# Designing a nanobody against an archaeal DUF3303 protein

A tryptophan on a helix is the landmark of this site on the target, a DUF3303 domain-containing protein from Archaea. Around it lie nonpolar side chains, arginines and a threonine-rich strand.

Target sequence: MDMTLAFLVFYKIRALSNQEKEDAKREWEDFKAKLPSDMRIIGEYEHAWGSDYNGVFILETDNMSSFLSWWPKFRDLTRWYVTETRTITCTKA

Starting nanobody (VHH): QVQLQESGGGLVQAGGSLRLSCAASGTIESNLFMGWYRQAPGKERELVASILLNGVTDYADSVKGRFTISRDNAKNTVYLQMNSLKPEDTAVYYCAVVDLDSISDSNLYKYWGQGTQVTVSS

Here is the predicted structure of the unmutated complex.
């Protein structure tokens, strides 16, 4: 039975210099450009109010295996500045 | 740290059945799914079946209709009922638990058991 999974990835970022922020943004944009074709980032949001997470992005896929191969690469890319993630896994209603 | 213990493998004739079990122990702070992978000689490890905490299941096309995954949340145990076994199902079967938010080293986003051999003779 086919299903769409959604991953709500909340993240915390250590204090960064302006140069580090620019570097992190560029790395992330380049990495997103290479997202596997069966995965989609459908939203990215920065914290406005209500928690100490700095942001959240939402990723959808029908292919769990692609996500599981992708996740370690994402973590390795961002480990130098992302200190914590909290991921909520959903099935699309 | 999560530890996984598989059991239930063995030798069976084609058309037969086996039931695999995987008991998880340790602390899982975030758990995406529990599932089964298999690896035949000379091939890469492939996802066979998975089950989410809310009970939603997924199967590889090659096993749909023959294999059934289930879980007992009270025992932190996942099961794979394998019916109508074929020689091509011969592989080492690994239980896996995914913990995406682990703060351990980068290689611990999945936890694996040691594997249990399933051999299907013609």
């Amino acid at each position: 039975m086919d299903m769409t999974l959604a991953f709500l990835v909340f993240y915390k970022i250590r204090a960064l210099s302006n140069q580090e922020k620019e570097d992190a943004k560029r790395e992330w944009e380049d990495f997103k450009a290479k997202l596997p074709s069966d995965m989609r980032i459908i939203g990215e949001y920065e914290h406005a109010w209500g928690s100490d997470y700095n942001g959240v992005f939402i990723l959808e896929t029908d292919n769990m295996s692609s996500f599981l191969s992708w996740w370690p690469k994402f973590r390795d890319l961002t480990r130098w500045y992302v200190t914590e993630t909290r991921t909520i896994t959903c099935t699309k209603a | 740290q999560v530890q996984l213990q598989e059991s239930g493998g063995g030798l069976v004739q084609a058309g037969g059945s086996l039931r695999l079990s995987c008991a998880a122990s340790g602390t899982i702070e975030s758990n995406l799914f529990m599932g089964w992978y298999r690896q035949a000689p000379g091939k890469e490890r492939e996802l066979v079946a998975s089950i989410l905490l809310n009970g939603v299941t997924d199967y590889a096309d090659s096993v749909k209709g023959r294999f059934t995954i289930s879980r007992d949340n009270a025992k932190n145990t996942v099961y794979l009922q394998m019916n109508s076994l074929k020689p091509e199902d011969t592989a080492v079967y690994y239980c896996a638990v995914v913990d995406l938010d682990s703060i351990s080293d980068s290689n611990l986003y999945k936890y694996w058991g040691q594997g249990t051999q399933v051999t299907v003779s013609s």

Every structure and every change in binding described here comes from a computational model, not from measurement. Residues are numbered sequentially along each chain, without an antibody numbering scheme.

At the start, the nanobody's third binding loop, CDR3, sets Leu100 and Tyr109 against that tryptophan, Trp71, while its Asp101 hydrogen-bonds to target Thr85 and Thr87. CDR1 and CDR2 meet target residues including Met3, Met64 and Leu68. Each round makes replacements in the baseline, the best nanobody so far.

1. With Ser102Gln, is predicted binding tightened or loosened? Loosened, by the look of it. Ser102, in CDR3, has no stable contact with the target, and the glutamine variant cannot be placed reliably, so contacts offer no explanation. The starting design remains the baseline.

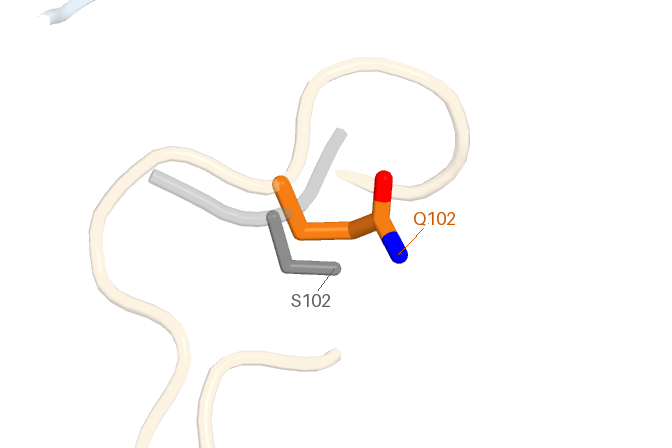
Ser102Gln, with the old side chain gray and the new one orange; target residues, blue in close-ups, are too distant to be drawn here. Only one of the repeated predictions is pictured each time, with dashes for its possible hydrogen bonds; the discussion ignores those that don't recur across predictions.

2. What do Phe33Ile, Val56Tyr and Ser102Gln do to the interaction? They are predicted to tighten it, and all three enter the baseline. In CDR1, residue 33 trades target Leu68 for Met64. In CDR2, valine reaches only target Met3, whereas the larger tyrosine also covers Leu5 and Thr91. Gln102 forms no lasting contact. Elsewhere, binder Leu52 gains target Thr89, binder Leu100 gains Phe7, and binder Asn54 hydrogen-bonds to Thr91. Broader packing may explain the gain, but no single replacement can claim it.

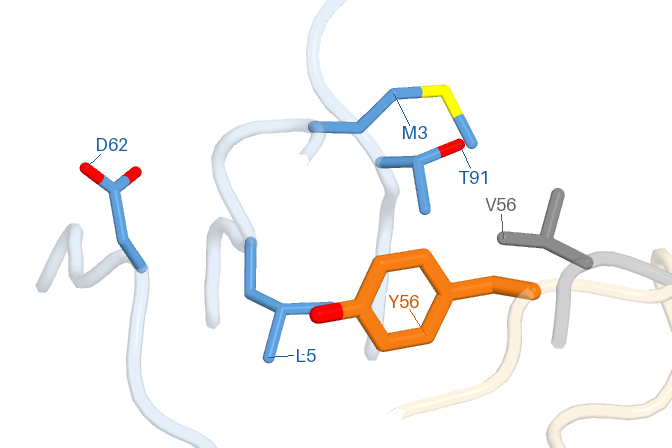
Val56Tyr with target Met3, Leu5, Asp62 and Thr91.

3. Is the variant with Leu32Ala, Tyr56Val, Asp58Glu and Asn107Glu predicted to bind more strongly? No, it appears comparable, and the baseline stays. Binder positions 32 and 107 hold no steady contact before or after, and either acid at 58 lies against target Met64. Val56 keeps target Met3 and Thr91 but gives up Leu5. Binder Asn54 loses its bond to Thr91, while binder Asn31 gains one to the target's Thr87 backbone. In this company, the tyrosine seems dispensable.

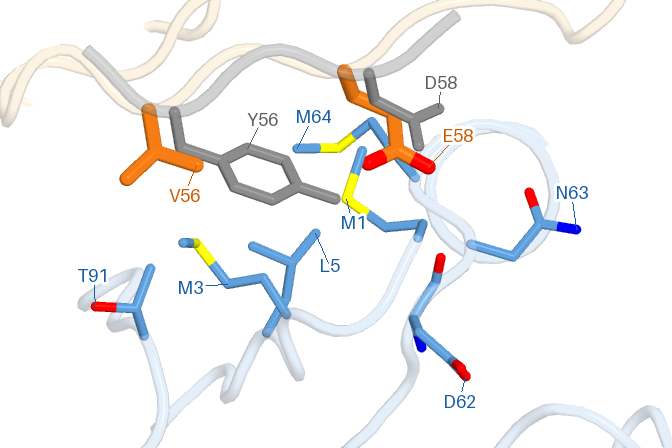
Tyr56Val and Asp58Glu with target residues including Met3, Leu5, Met64 and Thr91.

4. Do Ser106Glu and Asn107Ser hurt binding? No, computed binding is essentially unchanged, and neither is kept. In CDR3, position 106 loses its hydrogen bond to target Arg79, and 107 stays unengaged. The backbones of binder Leu100 and Gln102 gain bonds to target Arg75, perhaps in compensation. Although the target offers arginines here, the new glutamate forms no stable salt bridge.

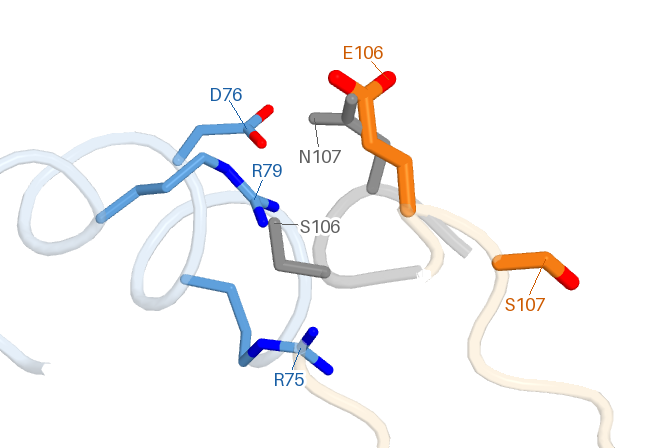
Ser106Glu and Asn107Ser with target Arg75, Asp76 and Arg79.

5. Which better describes the variant with Asn31Asp, Leu52Glu, Asn54Tyr and Ser106Asn: stronger than the baseline, or weaker? Weaker, by prediction, so it is set aside. In CDR2, Glu52 keeps target Met64 but loses Thr89, and Tyr54 gives up the hydrogen bond to Thr91. Binder Asn106 only brushes target Arg79, where serine bonds to it, and binder position 31 stays marginal. Binder Leu47 and Tyr56 lose packing on target Ser65 and Thr91 respectively, though Tyr109 gains Arg75. Lost hydrogen bonds and a charge against nonpolar Met64 are both plausible costs.

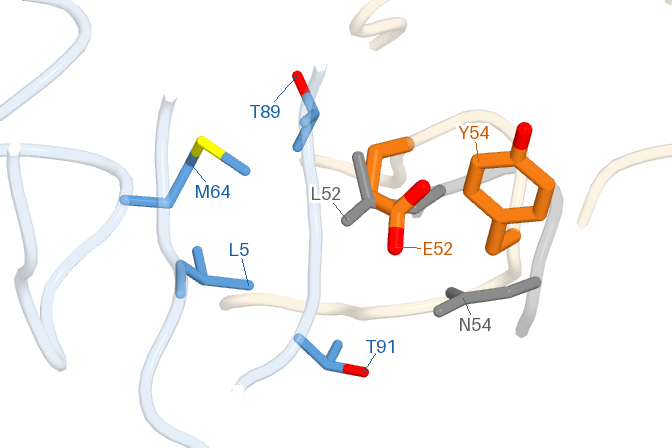
Leu52Glu and Asn54Tyr with target Leu5, Met64, Thr89 and Thr91.

6. With Asp58Gln, is modelled binding tightened or loosened? Seemingly neither. The CDR2 aspartate rests on target Met64, while the longer, neutral glutamine rests on target Asp2 and hydrogen-bonds to the backbones of Asp62 and Met64. Binder Tyr56 adds a bond to the target's Met3 backbone. Polar groups must shed water to make such bonds, which may offset their benefit. The baseline keeps aspartate.

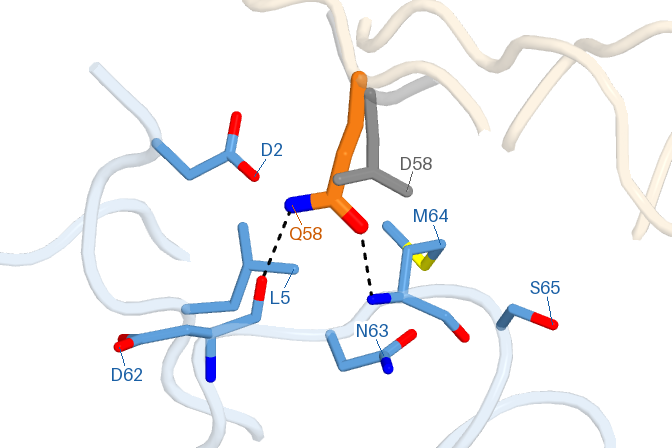
Asp58Gln with target residues including Asp2, Asp62 and Met64.

7. What do Asn31Ala and Tyr109Trp do to the interaction? They loosen it in the model and are dropped. In the baseline, Asn31 of CDR1 grazes target Arg86 and Thr87, while Tyr109 of CDR3 lies against Trp71 and Pro72 and bonds to the Leu68 backbone. The bulkier tryptophan may fit this helix poorly, but the variant has no trustworthy placement, and neither replacement is tested alone.

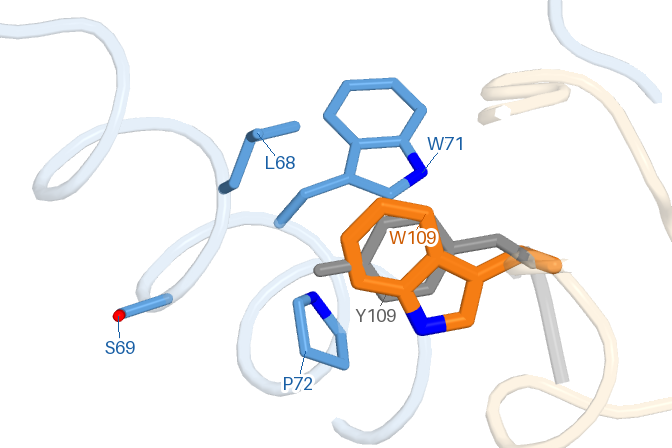
Tyr109Trp with target Leu68, Ser69, Trp71 and Pro72.

8. Is the Tyr109Thr variant predicted to bind more strongly? No, it appears comparable. The small threonine gives up the tyrosine's contacts with target Leu68, Trp71 and Pro72 and makes no steady ones of its own. Those contacts apparently contribute little on balance in this design, however snug they look. Tyrosine stays in the baseline.

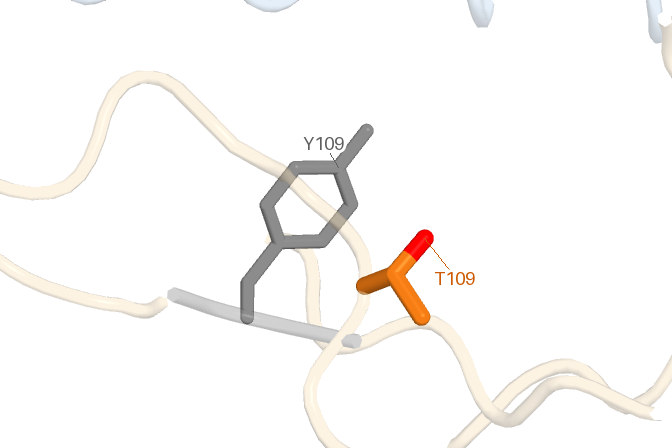
Tyr109Thr, with the old binder laid onto the new pose and no target residue near enough to draw.

9. Do Asn31Ser, Ser50Thr, Leu52Ile and Ile103Thr hurt binding? No, they are predicted to help, and all are carried forward. In CDR2, Thr50, with its extra methyl group, packs against target Met64, which serine only skims. Ile52 touches target Met64 and Thr89 more lightly than leucine, and binder Ser31 has no steady partner. In CDR3, position 103 exchanges a faint contact with target Glu84 for a backbone hydrogen bond to Arg75. The binder's Leu100 backbone now bonds to target Thr85 and Thr87 instead of Trp71, its Asp101 leaves Thr85, and its Asp58 bonds to the Met64 backbone. The gain could come from either loop.

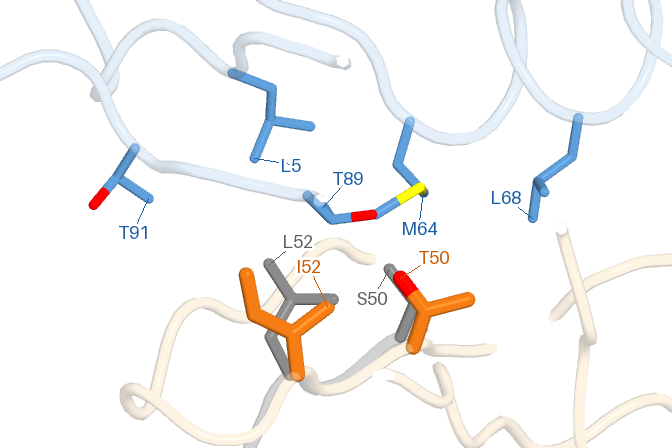
Leu52Ile and Ser50Thr with target Leu5, Met64, Leu68, Thr89 and Thr91.

10. Do Asn54Val, Asp58Asn, Ser104Gly and Leu108Phe make a stronger binder than the baseline, or a weaker one? A far weaker one, as computed, and none is kept. In CDR2, valine cannot reproduce the side-chain hydrogen bond to target Thr91, and Asn58 still touches Met64 but loses the bond to its backbone. In CDR3, Gly104 preserves a backbone pairing with target Thr83, but Phe108 loses the leucine's packing against Leu68, Trp71 and Pro72. Other CDR3 residues gain contacts with target Trp71, Arg75 and Arg79, apparently too little to cover losses in both loops.

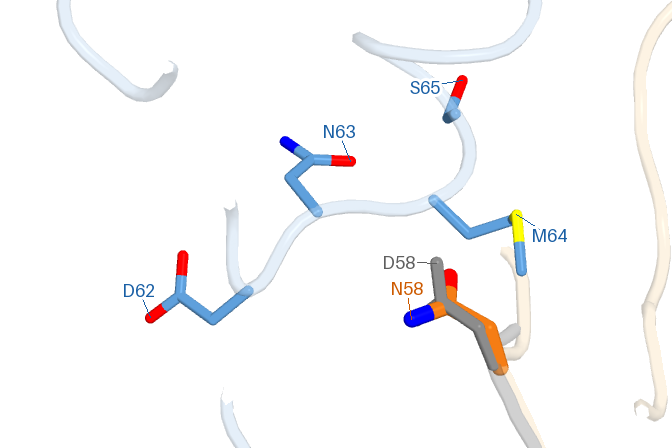
Asp58Asn with target Asp62, Asn63, Met64 and Ser65.

11. With Ile33Met, is binding expected to tighten or loosen? To loosen, so isoleucine stays. Methionine keeps the CDR1 contact with target Met64 and adds Leu68, yet binder Asp101 loses its salt bridge with target Arg86. The longer, more flexible side chain may shift how the nanobody sits, so that a local gain costs more elsewhere.

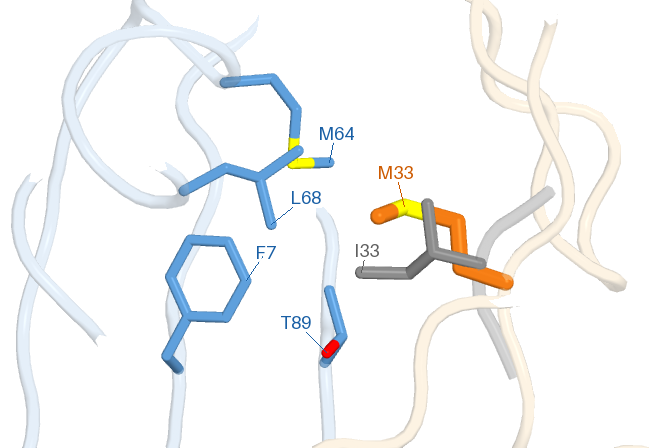
Ile33Met with target Phe7, Met64, Leu68 and Thr89.

12. What do Thr50Arg and Ile52Leu do to the interaction? They are predicted to loosen it, and the baseline stands. Binder Arg50 keeps target Met64, reaches Leu68 and hydrogen-bonds to Ser65, while Leu52 settles more firmly on Met64 and Thr89. CDR3 regains bonds to target Trp71 and Thr85. However, binder Leu47 loses target Ser65, and binder Asp58 loses its hold on Met64. Since earlier baselines accommodate Leu52, crowding by the large, charged arginine is a reasonable but unproven explanation.

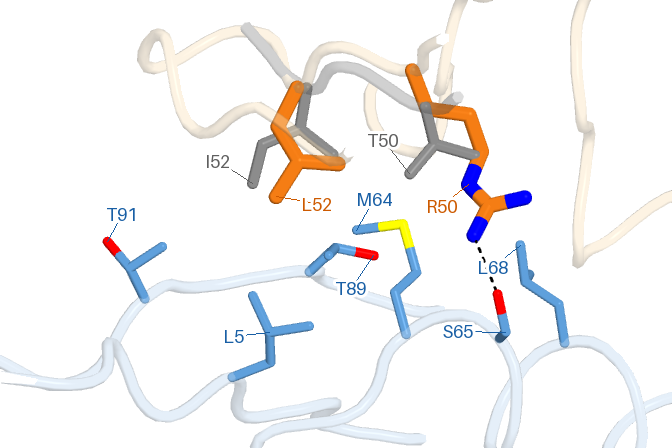
Ile52Leu and Thr50Arg with target residues including Met64, Ser65, Leu68 and Thr89.

13. Is the variant with Tyr56Met, Leu100His, Asp101Arg and Thr103Gln predicted to bind more strongly? No, it appears to bind far more weakly and is discarded. It cannot be positioned with confidence, so only the old contacts offer clues. Binder Leu100 sits among target Phe7, Phe67, Trp71 and Thr87, a largely aromatic pocket likely to disfavor polar histidine. Binder Asp101 pairs with target Arg86, which an arginine would tend to repel. Also at stake are Tyr56's packing around target Met3 and Leu5 and Thr103's backbone bond to Arg75, so the blame cannot be apportioned.

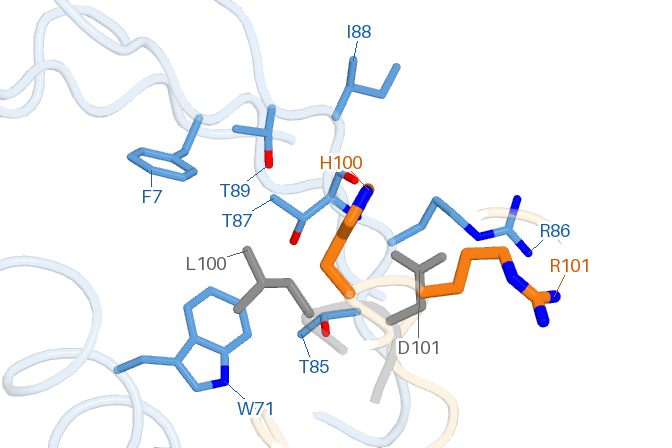
Leu100His and Asp101Arg laid onto the earlier design's pose, with target residues including Phe7, Trp71, Arg86 and Thr87.

14. Does Gln102Gly hurt binding? Yes, it hurts predicted binding badly and is not kept. In this baseline, binder Gln102 lies against target Trp71 and hydrogen-bonds to Trp71, Arg75 and Thr85. Glycine retains only the backbone pairing with Thr85. Either the missing side chain or glycine's extra flexibility could be responsible, since a floppy loop costs more to hold in one shape.

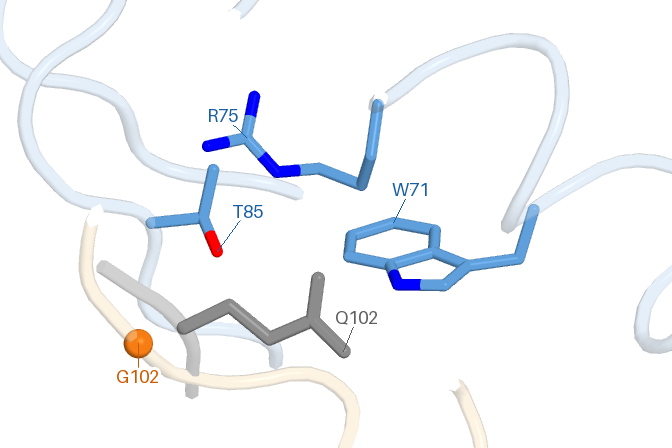
Gln102Gly with target Trp71, Arg75 and Thr85.

15. Which better describes the Gln102Pro variant: stronger than the baseline, or weaker? Stronger, by prediction, and it becomes the baseline. Proline keeps none of the glutamine's steady contacts. The binder's Leu100 backbone switches from target Thr85 and Thr87 back to Trp71, and its Asp101 regains Thr85 while losing the salt bridge with Arg86. Glycine and proline both remove the glutamine's side-chain contacts, yet with opposite results. This suggests that loop shape matters more here, with proline's ring holding CDR3 in a useful conformation.

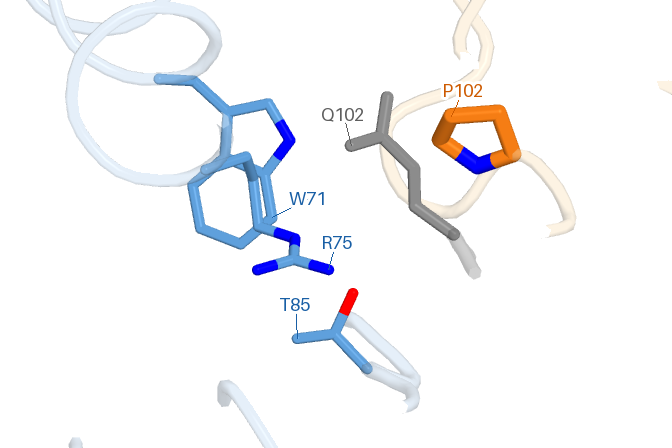
Gln102Pro with target Trp71, Arg75 and Thr85.

16. With Asn54Ile, Tyr56Met and Tyr109Phe, is computed binding tightened or loosened? Greatly loosened, by the look of it, so the baseline holds. Binder Ile54 touches target Thr91 without the asparagine's hydrogen bond. Met56 keeps target Leu5 and Thr91 but loses Met3 and Met64, and binder Asp58 also lets go of Met64. Phe109 preserves the ring's packing but, lacking a hydroxyl, loses the bond to target Arg79. The tolerance of threonine at 109 in round 8 points toward CDR2 as the larger loss, though that result belongs to a different baseline.

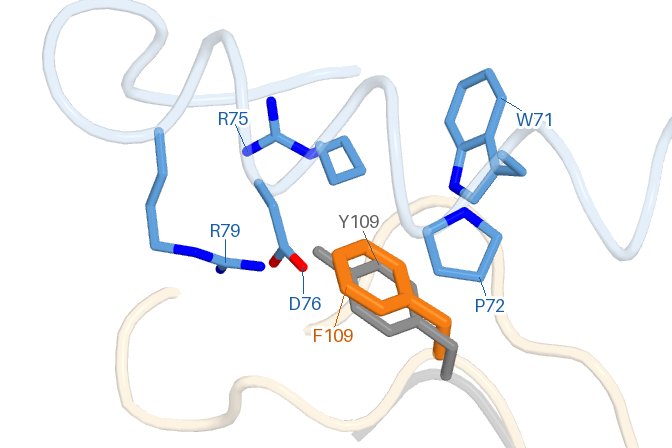
Tyr109Phe with target Trp71, Pro72, Arg75, Asp76 and Arg79.

17. What do Asp101Glu and Asn107Tyr do to the interaction? They loosen it in the model, and neither is adopted. Binder Glu101 reproduces the aspartate's contacts with target Thr85, Arg86 and Thr87, while Tyr107 leans on Arg79 where asparagine hydrogen-bonds to it. Binder Leu100 loses target Phe7. Target Asp2 gains a salt bridge with binder Lys64 but also comes near the like charge of binder Asp58. That repulsion, the lost bond or a displacement of Leu100 by the longer acid could each contribute.

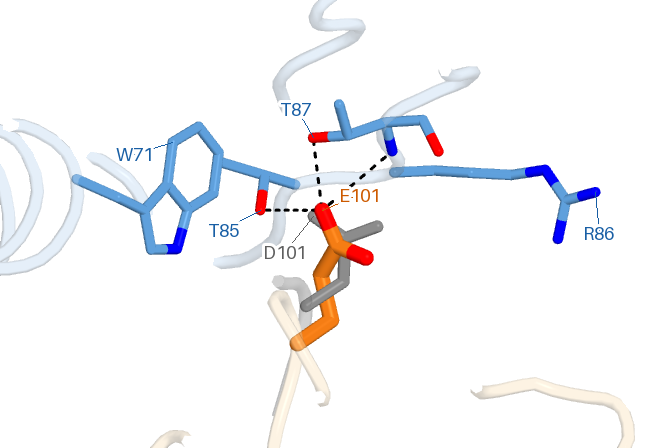
Asp101Glu with target Trp71, Thr85, Arg86 and Thr87.

18. Is the variant with Asp58Gln and Lys110Phe predicted to bind more strongly? Yes, it appears to, and both are kept. Binder Gln58 retains the hold on target Met64, adds packing against Asp2 and bonds to the Asp62 backbone. Binder Tyr56 bonds to the target's Met3 backbone, and the framework's Lys64 forms a salt bridge with target Asp2. In CDR3, Phe110 merely grazes target Leu68, as lysine does, along with Pro72. A neutral amide plausibly suits the acidic patch, but Asp58Gln alone changes little in round 6, so the gain may depend on Phe110 or on the intervening replacements.

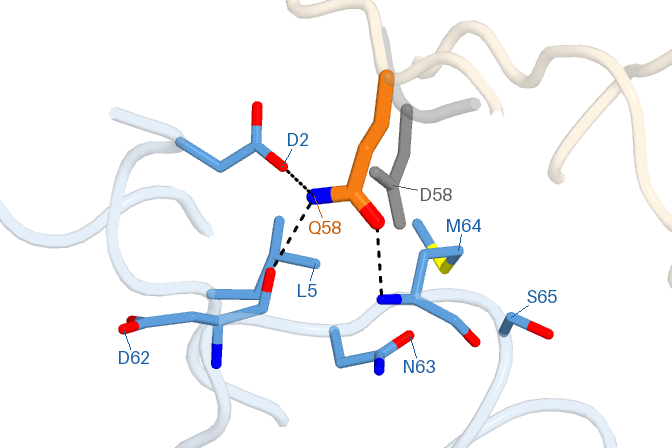
Asp58Gln with target Asp2, Leu5, Asp62, Asn63, Met64 and Ser65.

The design from round 18 is the best overall, with a confidently modelled interface and predicted binding far stronger than at the start. It carries Asn31Ser, Phe33Ile, Ser50Thr, Leu52Ile, Val56Tyr, Asp58Gln, Ser102Pro, Ile103Thr and Lys110Phe.

Final sequence: QVQLQESGGGLVQAGGSLRLSCAASGTIESSLIMGWYRQAPGKERELVATIILNGYTQYADSVKGRFTISRDNAKNTVYLQMNSLKPEDTAVYYCAVVDLDPTSDSNLYFYWGQGTQVTVSS

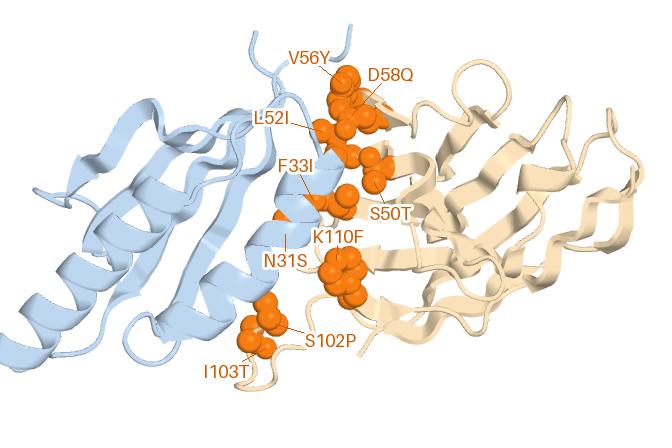
The final complex, with the target pale blue, the binder pale orange and side chains that differ from the start as orange spheres.

In CDR3, the predictions favor a nonpolar leucine at 100 among target Phe7, Phe67 and Trp71, a short acid at 101 against the strand from Thr85 to Thr87, and a rigid proline at 102. Binder Tyr109 covers the target helix near Pro72, though it seems less essential. In the other loops, they favor compact, branched side chains at 33, 50 and 52 around target Met64 and Thr89, and a hydrogen-bonding side chain at 54 for Thr91. Tyrosine at 56 over target Met3 and Leu5 and glutamine at 58 beside target Asp2 complete the preferred combination.

The clearest things to avoid are glycine at binder position 102 and methionine at 33, each tested alone. With less certainty, because the replacements come in groups, the predictions also disfavor charges at 50 or 52, nonpolar residues at 54, histidine at 100, a positive charge at 101 and bulkier rings at 108 or 109.